User: What surface does this nanobody cover on its target, a bacterial HicB-like antitoxin domain protein?

Target: MKDRKVEKVLKYTVVFEPSEEGGYVASVPVLPGCLSQGETFEEATKMIKDAISGYLVVLKEKGEEIPKESGEVVISKVEVYGPSL

Starting binder: EVQLVESGGGLVQPGGSLRLSCAASGFTFSDYHTGWFRQAPGQEREFVALIFGRNGNTDYSDSAKGRFTISRDNAKNTVYLQMNSLKPEDTGVYFCAAIEIEGGGDSGSRDRYWGQGTQVTVSS

The two are predicted to dock like this:
């Protein structure tokens, strides 16, 4: 048995952090616990797409609200004076 | 052609265990999320468990957490649901499902495939 769902493309900000062992760990700020990793940036990108896709399927099937980004997300570094280490 | 065939259902006493199997063919697990849904008489089909296509992460409904475990064996093209501590409210037809991770190119649509289901009855 088969059905087909027409779904809208959703966009999420992904943060990639280099791993000490090489490669990347990817996370999604507005999807708590949605993480993946890969040995290259390309693999980590593929893996986070898989993770997001599954995460959203589960949310929808549980009847939970799909988180949206406001379109106002800014990621930045700020400088502060810190105590002597 | 994508095909999903469930087995392993049956009658079991409360507190018992069952292991469901879903024999899959016609696709590669890395292209589909696979999982289990169930339907009791007069109810809508409800989510039970999912295993993600590439990374193998799993997630569960609230009622399944802590009692059920989804797994897969890539060599056998088979997905399993280990059900422990079964309760009468777990009674229903259990369906295996395959859900495309990425849809058909530009259309933004994704196919979902279902087996015919296997009956699970939890009764004293």
């Amino acid at each position: 048995m088969k059905d087909r769902k027409v779904e809208k493309v959703l966009k999420y900000t992904v943060v990639f952090e280099p791993s000490e062992e090489g490669g990347y760990v990817a996370s999604v700020p507005v999807l708590p616990g949605c993480l993946s990793q890969g040995e290259t940036f390309e693999e980590a990108t593929k893996m986070i797409k898989d993770a997001i896709s599954g995460y959203l399927v589960v949310l929808k099937e549980k009847g939970e609200e799909i988180p949206k980004e406001s379109g106002e997300v800014v990621i930045s570094k700020v400088e502060v004076y810190g105590p002597s280490l | 052609e994508v095909q999903l065939v469930e087995s392993g259902g049956g009658l079991v006493q409360p507190g018992g265990s069952l292991r469901l199997s879903c024999a899959a063919s016609g696709f590669t697990f890395s292209d589909y999320h696979t999982g289990w849904f169930r339907q009791a008489p007069g109810q809508e089909r409800e989510f039970v468990a999912l295993i993600f296509g590439r990374n193998g992460n799993t997630d569960y409904s609230d009622s399944a957490k802590g009692r059920f475990t989804i797994s897969r064996d890539n060599a056998k093209n088979t997905v399993y649901l280990q059900m422990n501590s079964l309760k009468p409210e777990d009674t229903g037809v259990y369906f295996c499902a395959a859900i495309e991770i990425e849809g058909g190119g530009d259309s933004g649509s994704r196919d979902r495939y279902w087996g015919q289901g296997t009956q699970v009855t939890v009764s004293s």

Model: It covers the target's helix from about M47 to K62 and its N-terminal strand, which pairs with CDR3. Numbering is sequential along each chain. All structures and outcomes here are computed, not measured. Each mutant is compared with the parent, the best design so far.

User: Assume D59→L is introduced in CDR2. Is binding predicted to drop?

Model: Yes, it is predicted to drop. Aspartate rests against target V58 and pairs with target K62, while the mutant cannot be placed reliably. A greasy side chain may be unwelcome beside that lysine.

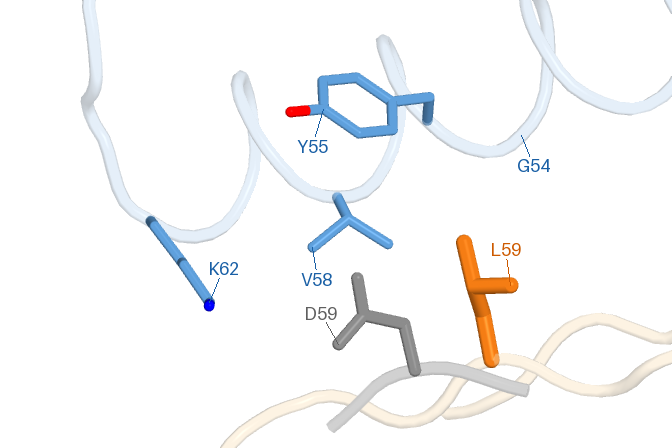
D59→L near target V58 and K62, with the old side chain gray, the new one orange and target residues blue. In every panel, a dashed line is a polar contact in that particular model; a bond that most other predictions lack is treated as absent in the text.

User: How would you categorise H33→S in CDR1 with R54→K in CDR2?

Model: As affinity-reducing, by prediction. Histidine hydrogen-bonds to target S53 and the backbone of target G54, and arginine lies against target M47 and D50. Serine may be too short to replace histidine, but the mutant's placement is uncertain and either substitution could be responsible.

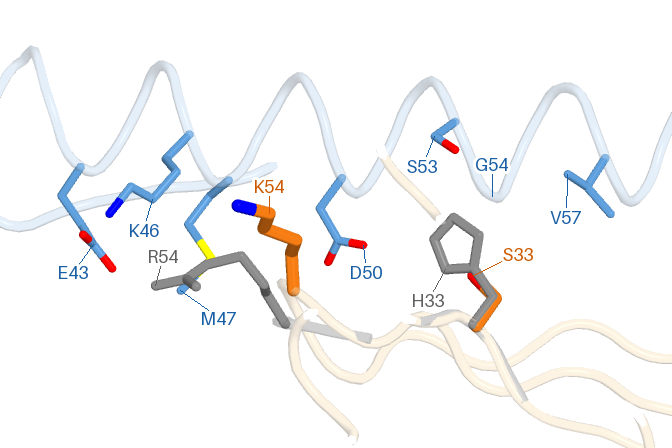
H33→S and R54→K laid onto the parent's pose, near target M47, D50 and S53.

User: Were the binder to carry R54→G, plus G108→W and S109→W in CDR3, how would it fare?

Model: Likely better, and this becomes the parent. Binder W108 keeps the backbone bond to target E7, and W109 touches target R4 but not V6. Glycine largely gives up target M47 and D50, and CDR2 loses its hydrogen bonds to D50, while binder R112 gains a salt bridge to target D3. A net gain need not mean all three substitutions help.

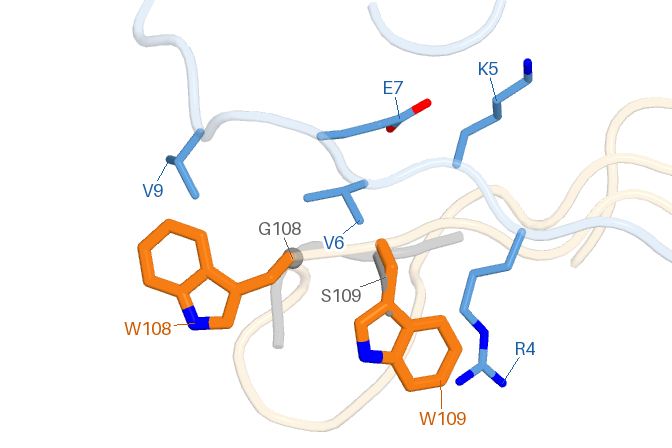
G108→W and S109→W along target R4 to E7.

User: Does S30→T in CDR1, with L50→F and F52→I in CDR2, weaken binding?

Model: Yes, predicted binding falls sharply, and no dependable complex emerges. Binder S30 only grazes the target, whereas L50 sits on target V57 and V58, and F52 on target A51, G54, Y55 and V58. Reshaping this hydrophobic patch may spoil the fit, though no substitution is tested alone.

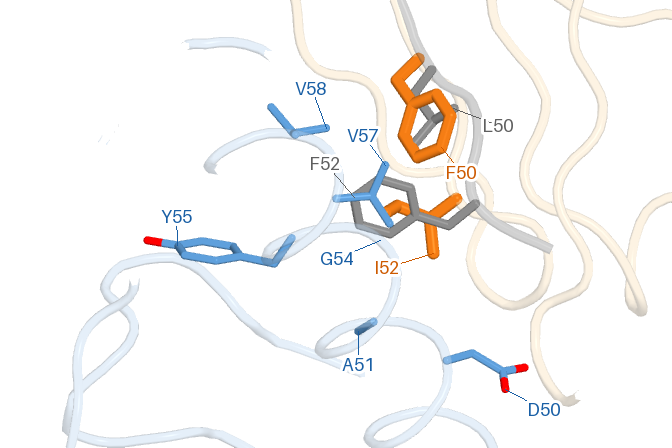
L50→F and F52→I facing target G54, Y55, V57 and V58.

User: What's the outcome of S30→R, N55→W and W108→Y?

Model: No meaningful shift is predicted, so the parent stays. Binder R30 remains peripheral. In CDR2, W55 trades a hydrogen bond to target S36 for packing against S36 and Q37. Binder Y108 keeps the backbone bond and reaches target V9, without evident net benefit.

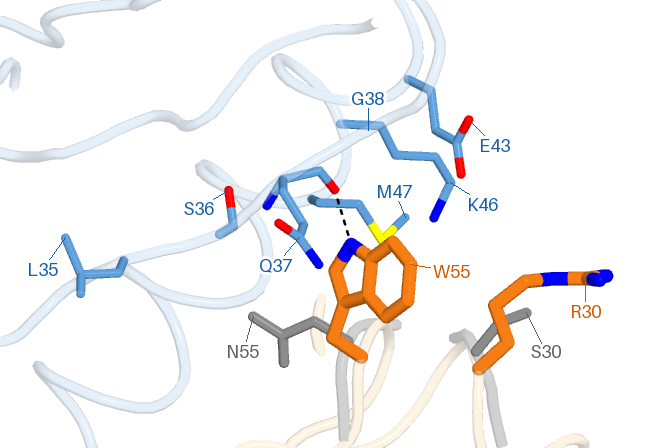
S30→R and N55→W near target S36, Q37 and K46.

User: Does G54→Y in the binder gain or lose affinity?

Model: It loses predicted affinity. Glycine scarcely meets target M47 and D50, and the tyrosine mutant has no trustworthy placement. A rigid ring may fit poorly against this part of the helix.

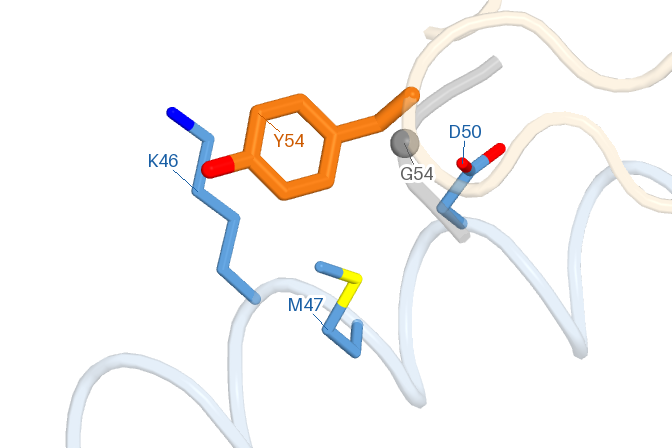
G54→Y beside target K46, M47 and D50.

User: Suppose N55→T and W109→Y go in. Is binding predicted to drop?

Model: No, it is predicted to rise, and both carry forward. Where asparagine bonds to target S36, threonine nestles against target M47 and D50, bonding to D50 through backbone and side chain. The binder's G53 and G54 backbones also bond to D50. Since Y109 simply retains contact with target R4, threonine is the likelier cause, though it is not isolated.

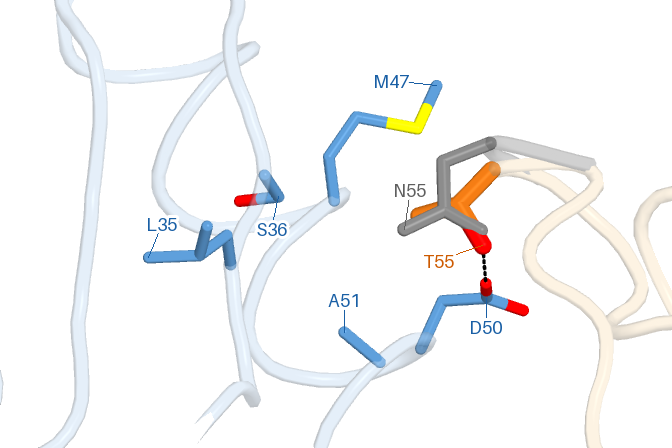
N55→T among target S36, M47 and D50.

User: Categorise the binder substitutions F52→R, G54→D and I99→R.

Model: Strongly affinity-reducing in the prediction, with no credible bound arrangement. In the parent, F52 covers a nonpolar patch, the G54 backbone bonds to target D50, and I99 in CDR3 brushes target V57. Burying arginines could be costly, as could putting an aspartate beside D50.

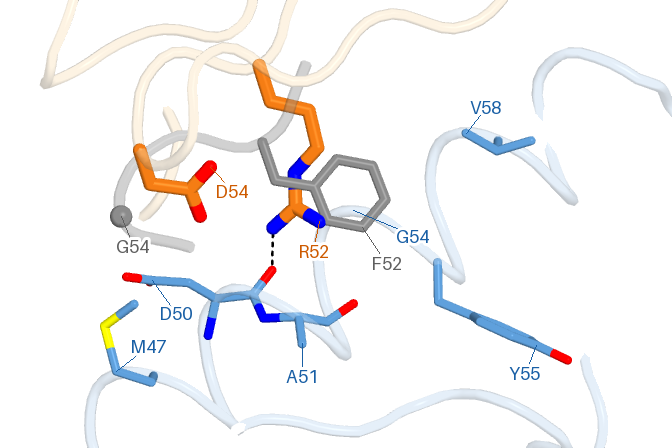
F52→R and G54→D near target D50, A51 and Y55.

User: How would the binder fare with D59→E?

Model: Likely on par with the parent. Glutamate still leans on target V58 but lacks the salt bridge to target K62, suggesting that this bridge is dispensable.

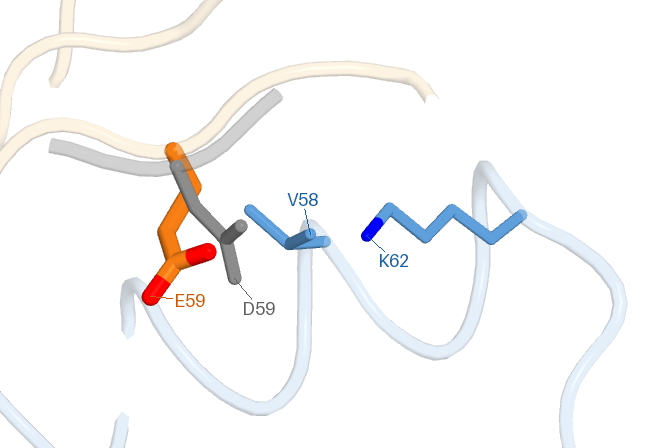
D59→E beside target V58 and K62.

User: Does D59→V with Y109→L weaken binding?

Model: Yes, by a large predicted margin. The parent's residues meet target V58 and K62, and target R4, respectively; the mutant's contacts are uncertain. The result echoes D59→L, hinting that a hydrophobic residue at binder position 59 is the problem, although L109 may contribute.

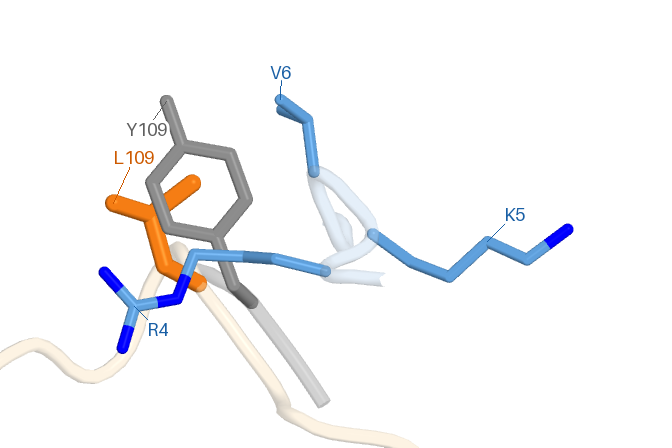
Y109→L near target R4, K5 and V6.

User: What's the outcome of Y109→I alone?

Model: No real change in predicted binding. Isoleucine lies against target R4 as tyrosine does, so an aromatic ring seems unnecessary.

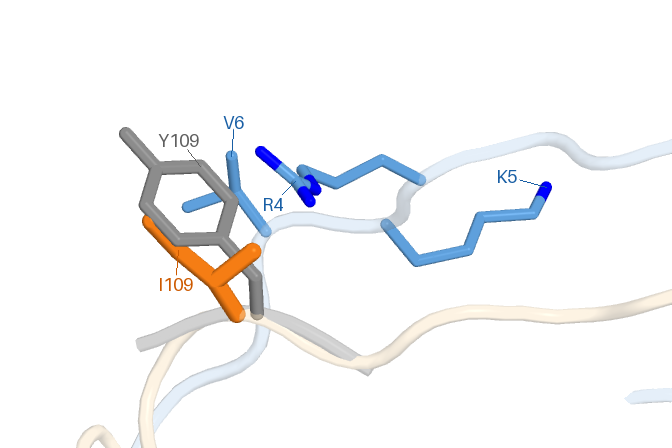
Y109→I beside target R4, K5 and V6.

User: Explain whether F52→S, I101→L and R110→Q together gain or lose affinity.

Model: Neither; computed affinity is conserved. Serine sheds most of the ring's packing. In CDR3, L101 still touches target D50, while Q110 loses the salt bridge to target E7 and the bond to S53 but keeps its backbone pairing with K5. New packing by binder L50 and I99 on the helix may compensate.

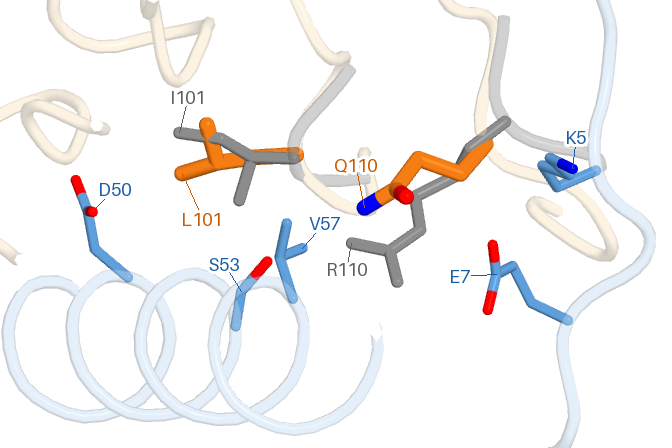
I101→L and R110→Q near target K5, E7, D50 and S53.

User: Assume Y109→I comes with D111→N. Is a drop predicted?

Model: No, binding is predicted to stay level. Isoleucine again meets target R4. Asparagine stays against target K2 and replaces the salt bridge to R4 with a hydrogen bond, which appears sufficient.

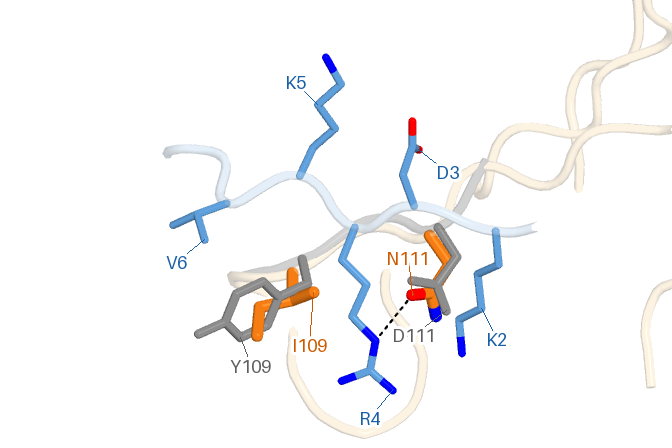
Y109→I and D111→N along target K2 to V6.

User: Where do F52→N, D59→G and I99→V fall as a set?

Model: They are predicted to be affinity-neutral. Asparagine swaps ring packing for a bond to the backbone of target D50, glycine drops the bridge to target K62, and valine makes no lasting contact. Binder D62 now pairs with that lysine and binder K65 no longer sits close to it, perhaps offsetting the losses.

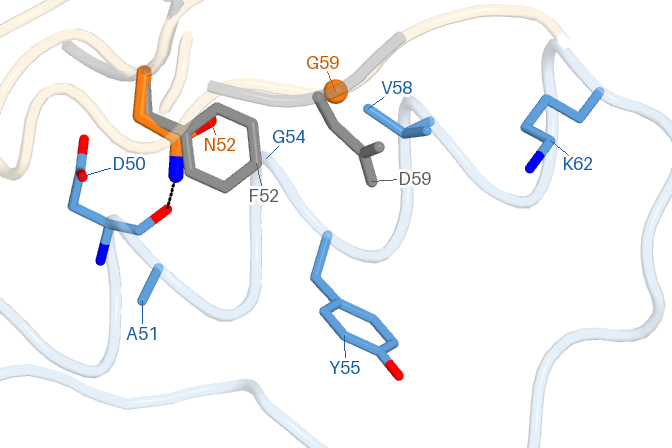
F52→N and D59→G near target D50, V58 and K62.

User: Were the binder to carry G54→R, how would it compare?

Model: Likely far better, and it becomes the parent. Arginine, the starting residue here, keeps glycine's backbone bond to target D50, adds packing against M47 and D50, and bonds to the backbone of target K46. Binder E102 also gains a salt bridge to target K49. A long, flexible, positive side chain seems to suit this spot, so the earlier R54→G mutant probably improves despite its glycine.

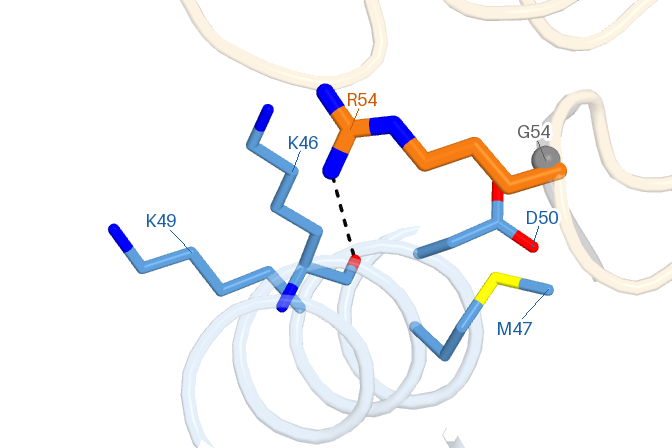
G54→R against target K46, M47, K49 and D50.

User: Does T55→G weaken binding?

Model: Yes, the predicted loss is large. Glycine keeps the backbone bond to target D50 but loses threonine's side-chain bond and its packing against M47 and D50. The bridge from binder E102 to target K49 goes too. Threonine's hydroxyl and methyl probably help seat the loop.

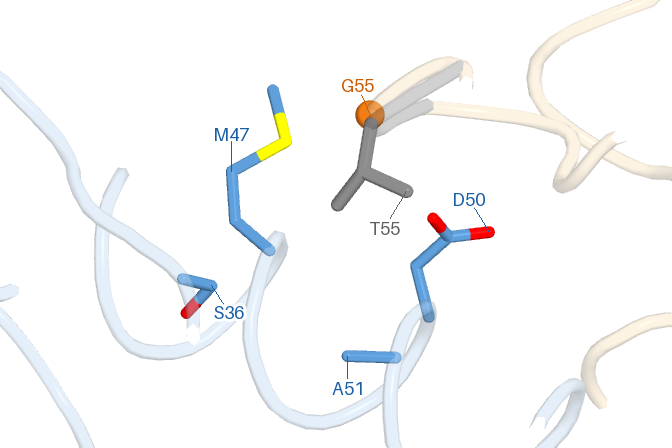
T55→G near target M47, D50 and A51.

User: What comes of W108→M with Y113→N in CDR3?

Model: A reduction in predicted binding. Methionine keeps the backbone bond to target E7 but loses contact with K8, and asparagine hardly reaches target K2, where tyrosine rests. Some helix contacts also disappear. Either lost ring could matter.

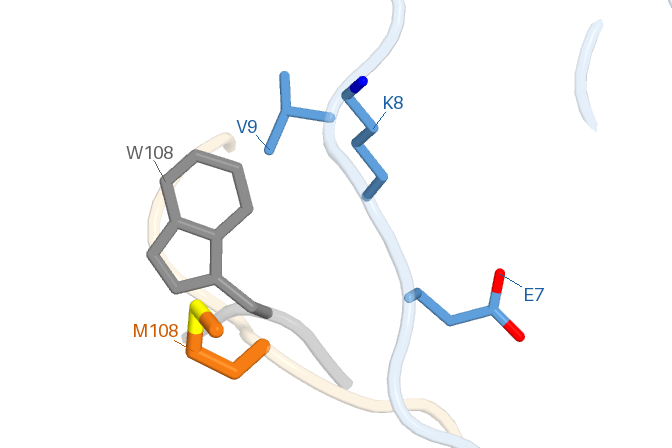
W108→M beside target E7, K8 and V9.

User: Does Y109→D with R110→Y gain or lose affinity?

Model: Neither; modelled affinity holds, and the parent stays. Aspartate forms a salt bridge with target R4 and touches V6. Tyrosine gives up target E7 and S53 but keeps the backbone bond to K5, lies against K5, V57, K60 and E61, and bonds to E61. Gains and losses appear to balance.

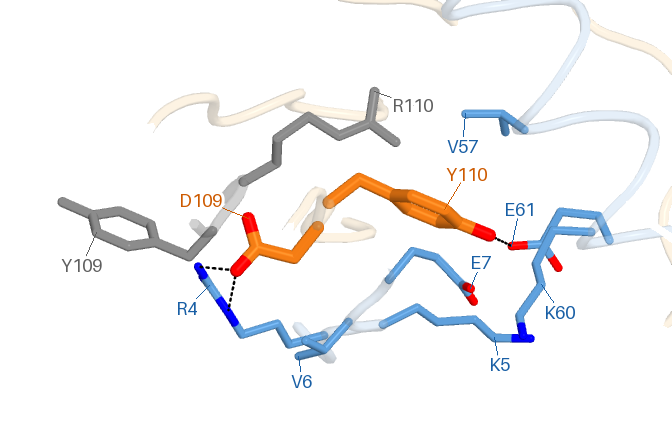
Y109→D and R110→Y among target R4, K5, V57 and E61.

User: Which design is best overall?

Model: The G54→R mutant: EVQLVESGGGLVQPGGSLRLSCAASGFTFSDYHTGWFRQAPGQEREFVALIFGRTGNTDYSDSAKGRFTISRDNAKNTVYLQMNSLKPEDTGVYFCAAIEIEGGGDSWYRDRYWGQGTQVTVSS

It differs from the start by N55→T, G108→W and S109→Y. It is predicted to bind far better, with moderate confidence in the modelled interface.

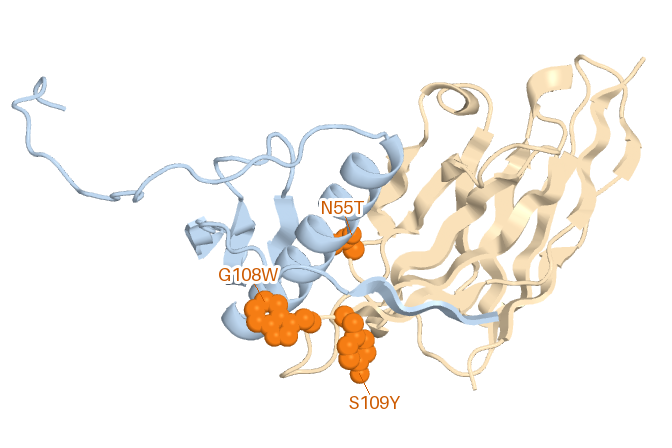
The final complex, with the target pale blue, the binder pale orange and side chains that differ from the start as orange spheres.

User: What does this target want from a binder?

Model: The predictions favor a close grip around target M47 and D50. Binder R54, long and positive, and T55, small and hydrogen-bonding, have the clearest support, each far outperforming glycine. Binder H33 adds hydrogen bonds nearby, while F47 and L50 cover the helix's hydrophobic stretch.

They also favor backbone pairing with the target's N-terminal strand through binder positions 108, 110, 112 and 114. Side chains at 109 to 111 can vary, while aromatics at 108 and 113 look worth keeping.

The binder should avoid glycine or tyrosine at 54, glycine at 55 and hydrophobic residues at 59. Small polar replacements for F52 are tolerated in combination, but mutants that put extra bulk at 50 or several new charges against the helix fare poorly, with the individual causes unresolved.